The site on this atypical PilZ domain-containing cyclic di-GMP receptor, from Pseudomonadota, poses a problem of mixed chemistry. Its helices present a leucine-rich surface interspersed with lysine, histidine and other polar side chains, so a binder has to cover the nonpolar parts without burying unpaired charges.

Target sequence: MNSTLRVEAFLPIAWEKQAMEPQTLAALRKGAQLLMHAFNLMDLSPLHESDGDNAHLQRLDAKVDLILHLLAQNLQGSRSLPTSVNVELGPEIVSWQEAGTLPAVGDTVVVALYLNPGLPLPVRLPAHVTASGDGRVTVRLAELGHELEEFWQQWVFRQHRREVHARRPGY

The starting design is a 66-residue minibinder with three helices and no reliably predicted position on the target.

Starting sequence: NLEVLIILLKALFESDYIEYFGEDFELIIKLMEEVIEELKNSEEYREVREVLAEFLKKAKEAREKR

Predicted starting complex, target first:
Amino acid sequence: MNSTLRVEAFLPIAWEKQAMEPQTLAALRKGAQLLMHAFNLMDLSPLHESDGDNAHLQRLDAKVDLILHLLAQNLQGSRSLPTSVNVELGPEIVSWQEAGTLPAVGDTVVVALYLNPGLPLPVRLPAHVTASGDGRVTVRLAELGHELEEFWQQWVFRQHRREVHARRPGY
Amino acid sequence: NLEVLIILLKALFESDYIEYFGEDFELIIKLMEEVIEELKNSEEYREVREVLAEFLKKAKEAREKR
């Protein structure tokens, strides 16, 4: 019933059909949750000096962030990414144009999304296919758990705010 | 974020993709040594230091094979 927010992003994406046994789902959630948390922190934590213990922790975080950045640059030279396509992202939905074989409606899949252009590390999200045809696939994200769902929605809403600001006249 | 870094490093170990990648790799080694030194007296971060030290060992071995 509610209108669902949609954000467009041009990013690498892949999918695979996957049976979701409990241990598989738990590992998937853990990995995705950690990456989404890291990506949200990268978006919110500018490097700067501040008071006391925060200043020391910020310097340590800055070194860690730089290490991650440098590792990502080296990995990009050694890894192949899926083709980037225009992807619609919502709090519960992912939709994209698929050039290859389409999944069937009702399939349980894992969608691999490369959300950070500098890091060839996909966020893998469990989902069910809700529409498939005419070269387009739509999935509904499923069984994310509370924390991953919050991190995902936080990330999506932030991309929406950036998209709104980028549409200002005067360019 | 140390936790994200540790998970990334463990993934790289399992993929055997640790090779010398150039000047940035030397900077990575230096930065990790600095993080280890900053955490040297912390029992809370013992596992972090151990994972970083293991990465440094493998990175230095890969560098010498170049």
């Amino acid at each position: 019933m509610n209108s669902t927010l949609r954000v467009e992003a041009f990013l690498p994406i892949a999918w695979e059909k996957q049976a979701m046994e409990p241990q598989t789902l738990a590992a998937l959630r853990k990995g995705a949750q950690l990456l989404m948390h890291a990506f949200n922190l990268m978006d919110l934590s500018p490097l700067h000096e501040s008071d006391g213990d925060n200043a020391h922790l910020q310097r340590l975080d800055a070194k860690v962030d730089l290490i991650l950045h440098l590792l990502a640059q080296n990995l990009q030279g050694s890894r192949s990414l899926p083709t980037s396509v225009n992807v619609e992202l919502g709090p519960e939905i992912v939709s994209w144009q698929e050039a290859g074989t389409l999944p069937a409606v009702g399939d349980t899949v894992v969608v691999a999304l490369y959300l950070n252009p500098g890091l060839p590390l996909p966020v893998r999200l469990p989902a069910h296919v809700t529409a498939s045809g005419d070269g387009r696939v739509t999935v509904r994200l499923a069984e994310l758990g509370h924390e991953l769902e919050e991190f995902w929605q936080q990330w999506v809403f932030r991309q929406h705010r950036r998209e709104v600001h980028a549409r200002r006249p005067g360019y | 974020n140390l936790e994200v870094l540790i998970i990334l490093l463990k993934a790289l170990f399992e993929s055997d993709y640790i090779e010398y990648f150039g000047e940035d790799f030397e900077l990575i080694i230096k930065l990790m040594e600095e993080v280890i030194e900053e955490l040297k007296n912390s029992e809370e971060y013992r596992e972090v230091r151990e994972v970083l030290a293991e990465f440094l060992k493998k990175a230095k071995e890969a560098r010498e094979k170049r």

All structures and binding outcomes here are computed predictions, with no experimental measurement behind them. Each round makes replacements in the template, meaning the best design so far, and is compared with it.

## Round 1: N1H

N1H, at the binder's N-terminus, leaves predicted affinity about the same. Neither the amide nor the imidazole version docks convincingly, so the starting design remains the template.

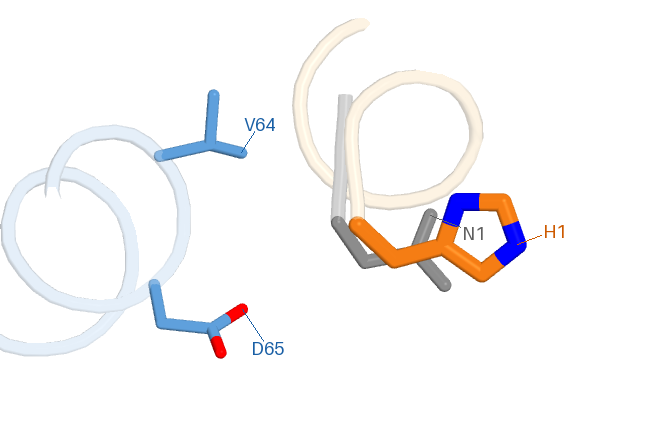
N1H near target Val64 and Asp65, with the old side chain in gray, the new one in orange and target residues in blue. These views use one predicted model apiece and draw its polar contacts as dashes; the text follows the consensus of the predictions, so the two can differ.

## Round 2: L2D, L5I, L31H

L2D and L5I in helix 1, with L31H in helix 2, are predicted to impair binding. Two leucines become polar, which may cost useful hydrophobic surface, but there are no dependable contacts to confirm this. The template stays.

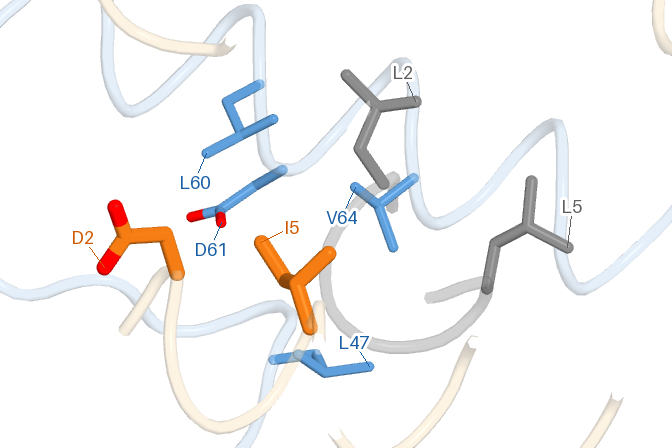
L5I and L2D, with target Leu47, Leu60, Asp61 and Val64.

## Round 3: L5Q, L8F

L5Q and L8F make little difference to predicted binding and are dropped. Helix 1 trades two leucines for an amide and an aromatic ring, and its placement remains uncertain.

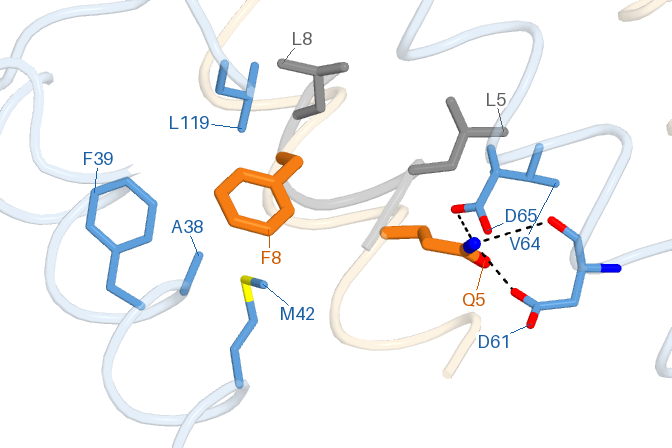
L8F and L5Q, with target residues including Phe39, Met42 and Val64.

## Round 4: L27I

L27I is predicted to be harmless, but brings no gain and is not kept. Moving the side-chain branch point preserves this helix 2 position's hydrophobicity without settling the docking.

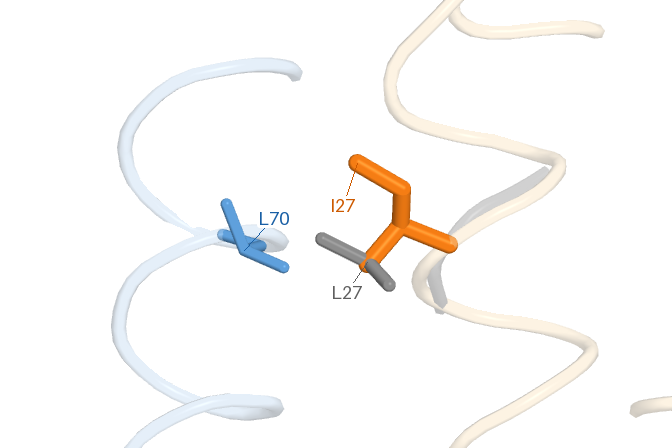
L27I beside target Leu70.

## Round 5: D24W

With D24W, predicted affinity is essentially unchanged. Even exchanging a small acid for a large aromatic, in the loop before helix 2, yields no trustworthy pose. The template keeps Asp24.

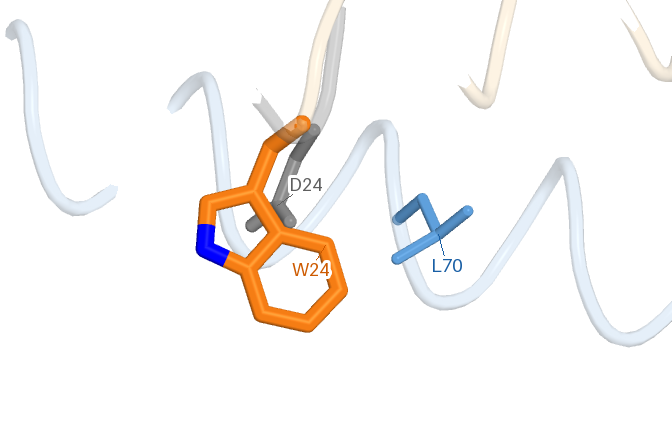
D24W beside target Leu70.

## Round 6: E3K, L5Y, F55H

E3K, L5Y and F55H are together predicted to be neutral. They reverse a charge and add a phenol in helix 1, and make a helix 3 ring more polar. The interface stays undefined, and none is retained.

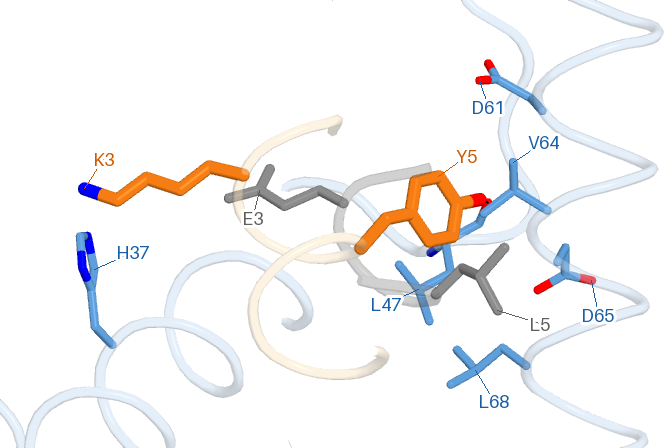
L5Y and E3K, with target residues including His37, Val64 and Asp65.

## Round 7: L2D, E34Q, E38D

Predicted affinity decreases with L2D, E34Q and E38D, so the template stands. Helix 1 gains an acid, while helix 2 has one neutralized and another shortened. Sharing L2D with round 2 casts suspicion on that aspartate, though neither round isolates it or gives reliable contacts.

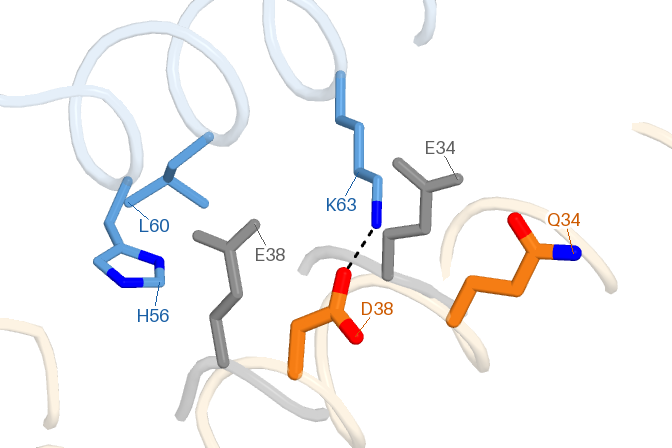
E38D and E34Q, with target His56, Leu60 and Lys63.

## Round 8: V4A, I28L, E38D

V4A, I28L and E38D leave predicted binding roughly level. These conservative replacements trim or reshape side chains in helices 1 and 2 without anchoring the binder, and are set aside.

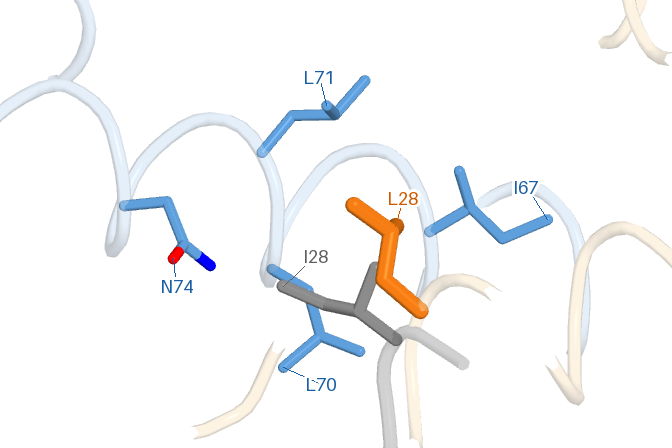
I28L, with target Ile67, Leu70, Leu71 and Asn74.

## Round 9: V4A, L8I, Y17L

V4A, L8I and Y17L have no appreciable effect on predicted affinity. Altering two aliphatic residues in helix 1 and removing a ring from the following loop leaves the pose unresolved. The template is still the starting design.

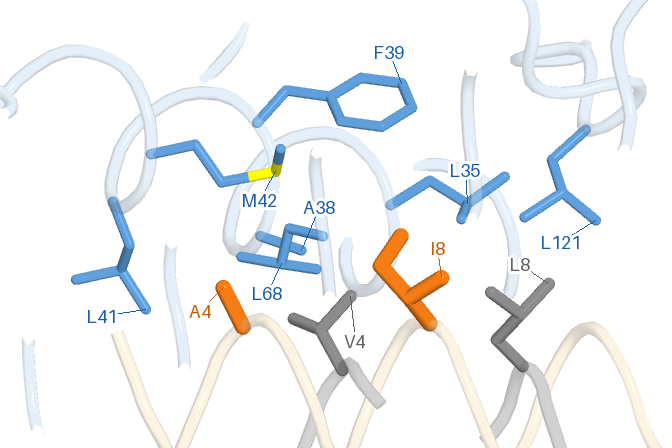
L8I and V4A, with target residues including Ala38, Leu41 and Met42.

## Round 10: I7L, I18V, E23K

I7L, I18V and E23K are predicted to improve binding greatly, and all three enter the template. The binder now has a defined pose, with its Leu7, in helix 1, resting against target His37 and Ala38. In the binder's loop, Val18 makes no consistent target contact and Lys23 only grazes target Asn74.

Leu7 is the likeliest contributor: leucine branches farther from the backbone than isoleucine, suits a helix better and may fit more easily over the small alanine. The replacements arrive together, however, so the loop may also matter.

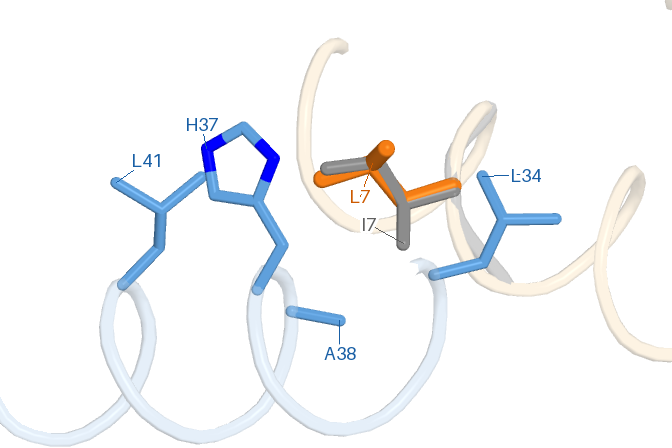
I7L, with target Leu34, His37, Ala38 and Leu41.

## Round 11: L2Y, L27D

L2Y with L27D is predicted to be harmful and is discarded. Binder Leu2 lies against target Val64; tyrosine keeps that contact, reaches target Leu60 and hydrogen-bonds to Asp61. Binder Glu38 also gains contact with Leu60.

Binder Leu27, however, covers target Leu70, which the aspartate hardly reaches. Losing that packing and placing a charge beside a leucine plausibly outweighs the gains.

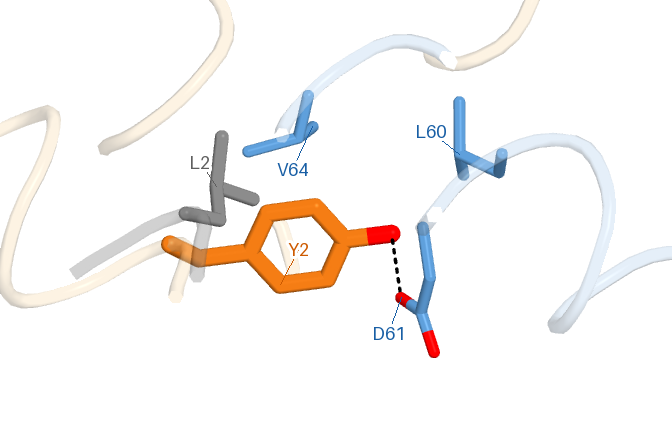
L2Y, with target Leu60, Asp61 and Val64.

## Round 12: L12P, E14R

Predicted affinity decreases sharply with L12P and E14R, and neither is kept. Binder position 12 shifts from target Leu121 to Gly31. Binder Glu14 sits against target Lys30 and Gly31 and forms a salt bridge with the lysine, whereas arginine finds no stable partner. Binder Ala11 also leaves target Leu35, while binder Asn1 meets target Leu68.

Proline probably distorts helix 1, and arginine brings a like charge toward Lys30. Either could account for the loss.

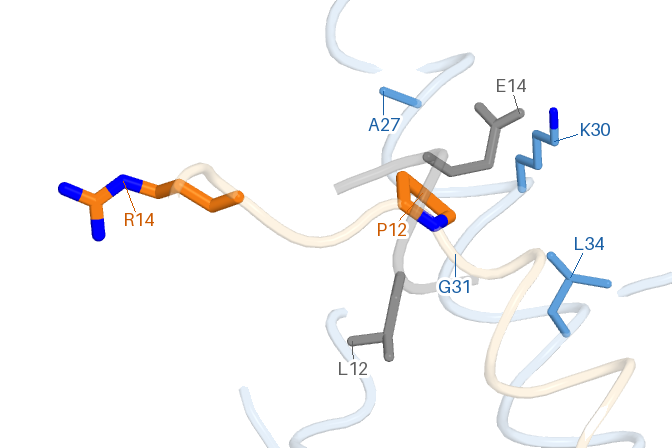
L12P and E14R, with target Ala27, Lys30, Gly31 and Leu34.

## Round 13: L12M

L12M alone increases predicted affinity and joins the template. Both side chains lean from helix 1 onto target Leu121, and binder Asp24 loses its hydrogen bond to target Asn74, so the contacts do not explain the gain. Flexible, unbranched methionine may simply adapt better to the target loop carrying Leu121.

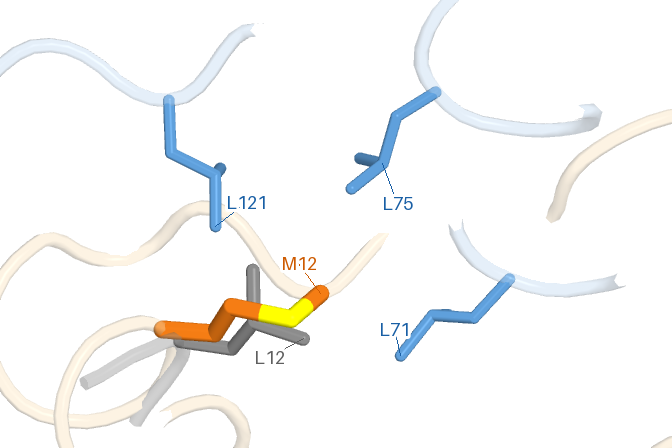
L12M, with target Leu71, Leu75 and Leu121.

## Round 14: E14L, L31F, F55I

E14L, L31F and F55I are predicted to impair binding severely, leaving the template unchanged. Binder Leu14 still touches target Lys30 but gives up the salt bridge and the Gly31 contact. Phenylalanine at binder position 31 adds target Leu70 to its Leu66 and Ile67 contacts, while position 55 loses its light touch on target Leu71.

Elsewhere, binder Tyr20 reaches target Leu75, and binder Asp24 and Lys23 hydrogen-bond to target Asn74, the latter through a backbone bond. Binder Phe21 and Met32 lose target Asn74 and Ile67, respectively. The new contacts apparently cannot offset the missing charge pair and rearranged packing.

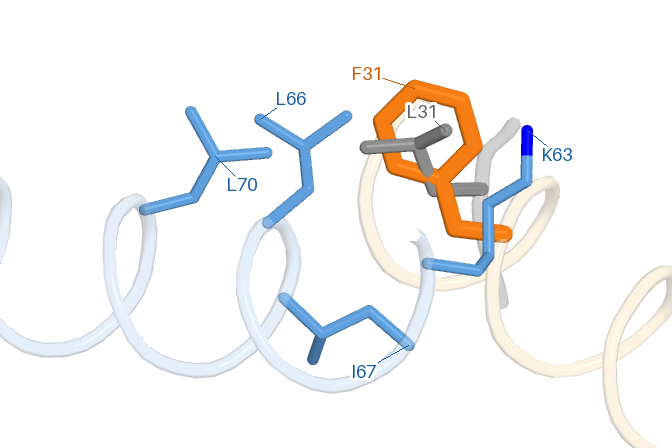
L31F, with target Lys63, Leu66, Ile67 and Leu70.

## Round 15: L7I, M12K, E19Y

A large decrease in predicted affinity follows L7I, M12K and E19Y, which are rejected. The binder can no longer be placed reliably. In the template, Leu7 meets target His37 and Ala38, Met12 meets target Leu121, and Glu19 skims target Arg79. Restoring isoleucine may undo the gain of round 10, but a charged lysine beside Leu121 is also suspect.

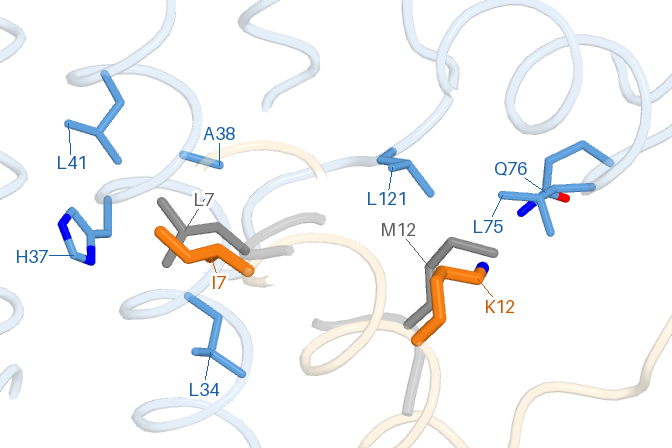
L7I and M12K, with target residues including His37, Ala38 and Leu121.

## Round 16: L7M, K10Y, G22Q

L7M, K10Y and G22Q are predicted to be very harmful and are not adopted. Docking again becomes uncertain. The replacements alter binder Leu7, on target His37 and Ala38, and binder Lys10, which lies along target Leu34. Binder Gly22 only brushes target Asn74, but its flexibility may help the loop turn. These effects cannot be separated.

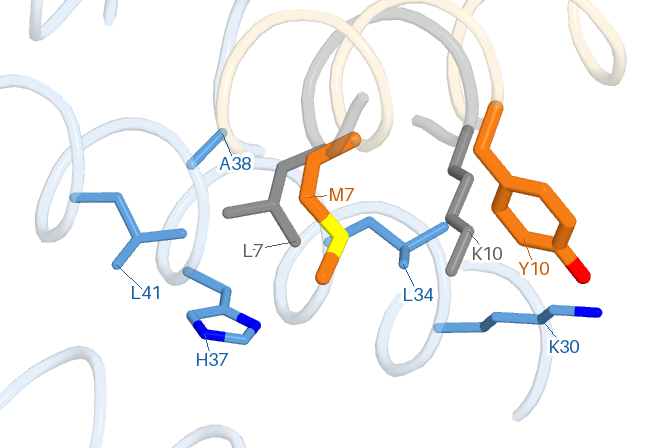
L7M and K10Y, with target residues including Leu34, His37 and Ala38.

## Round 17: E3P, E19D

E3P and E19D are predicted to be harmless, though without a gain the template stays. Binder position 3 keeps only a marginal contact with target Leu41, position 19 loses its faint one with target Arg79, and binder Glu34 settles against target Lys63. Proline is probably tolerated here because a helix's first turn does not need its backbone NH for helical hydrogen bonding.

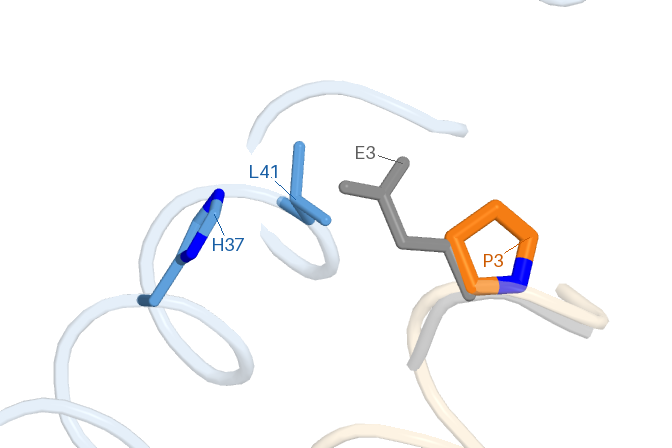
E3P, with target His37 and Leu41.

## Round 18: M12F, D24Q, M32F

With M12F, D24Q and M32F, predicted affinity decreases steeply, and the template is retained. Binder Met12, Asp24 and Met32 contact target Leu121, Leu70 and Ile67, respectively, but the variant has no credible pose. Rigid rings may crowd spaces that methionine can bend into, although D24Q could contribute too.

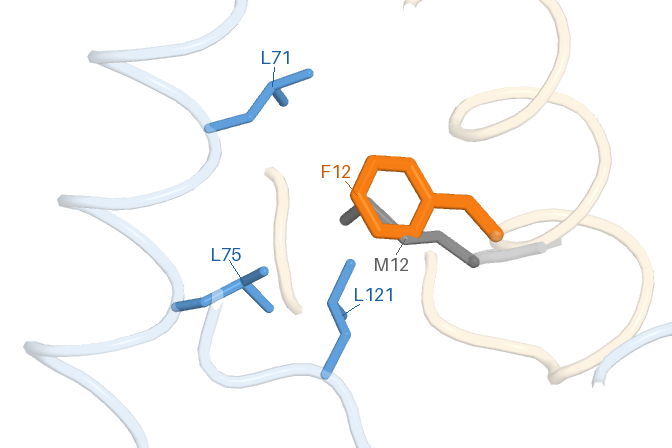
M12F, with target Leu71, Leu75 and Leu121.

## Round 19: N1S, E38D

N1S and E38D are predicted to be helpful, and both are carried forward. Binder Asn1 hydrogen-bonds to target Asp65 and rests on Leu68, whereas serine only grazes these and Val64. In helix 2, binder Asp38 keeps the salt bridge to target Lys63 but shifts its packing from that lysine to target His56. Binder Glu34 gains packing against Lys63, and binder Phe21 leaves target Asn74.

The shorter acid may fit this polar patch better. Yet E38D is never tested alone, and the poorly docked variants containing it in rounds 7 and 8 show no gain, so the cause remains open.

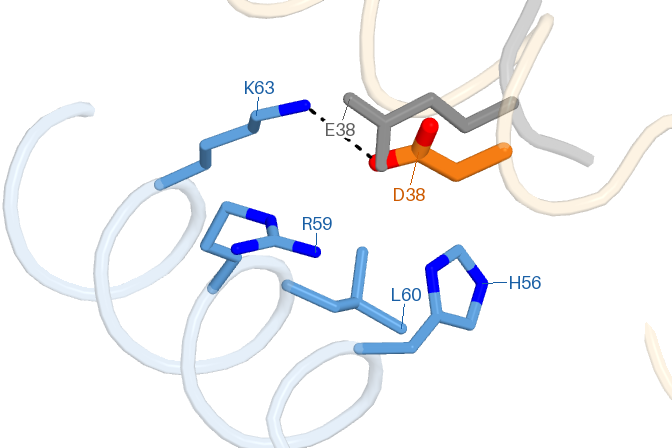
E38D, with target His56, Arg59, Leu60 and Lys63.

## What the predictions favor

The best design comes from round 19 and carries N1S, I7L, L12M, I18V, E23K and E38D. Its predicted binding is far better than the start's, and its interface is modelled with confidence.

Final sequence: SLEVLILLLKAMFESDYVEYFGKDFELIIKLMEEVIEDLKNSEEYREVREVLAEFLKKAKEAREKR

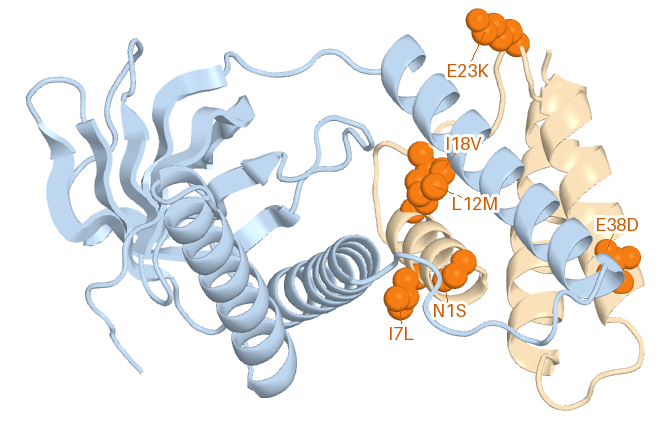
The final complex, with the target in pale blue, the binder in pale orange and side chains that differ from the start as orange spheres.

The predictions favor two largely aliphatic helical faces. In helix 1, binder Val4, Leu7, Leu8 and Ala11 cover the target stretch from Leu35 to Met42, while binder Leu2 and Leu5 meet target Val64. In helix 2, binder Leu27, Ile28, Leu31, Met32 and Val35 cover the target stretch from Leu60 to Leu71, joined by Phe55 from helix 3. Every well-docked design has leucine at position 7. Methionine at 12 is the only improvement isolated, although it is not among the final pose's clear contacts.

Around this nonpolar center, the favored design pairs acids with lysines: binder Glu14 with target Lys30, and binder Glu34 and Asp38 with target Lys63. Extra hydrogen bonds do not guarantee better predicted binding.

The warnings all come from combined replacements and are therefore tentative. The predictions argue against aspartate at binder positions 2 or 27, replacing Leu7, removing the acid at 14, proline or lysine at 12, and phenylalanine at 12, 31 or 32.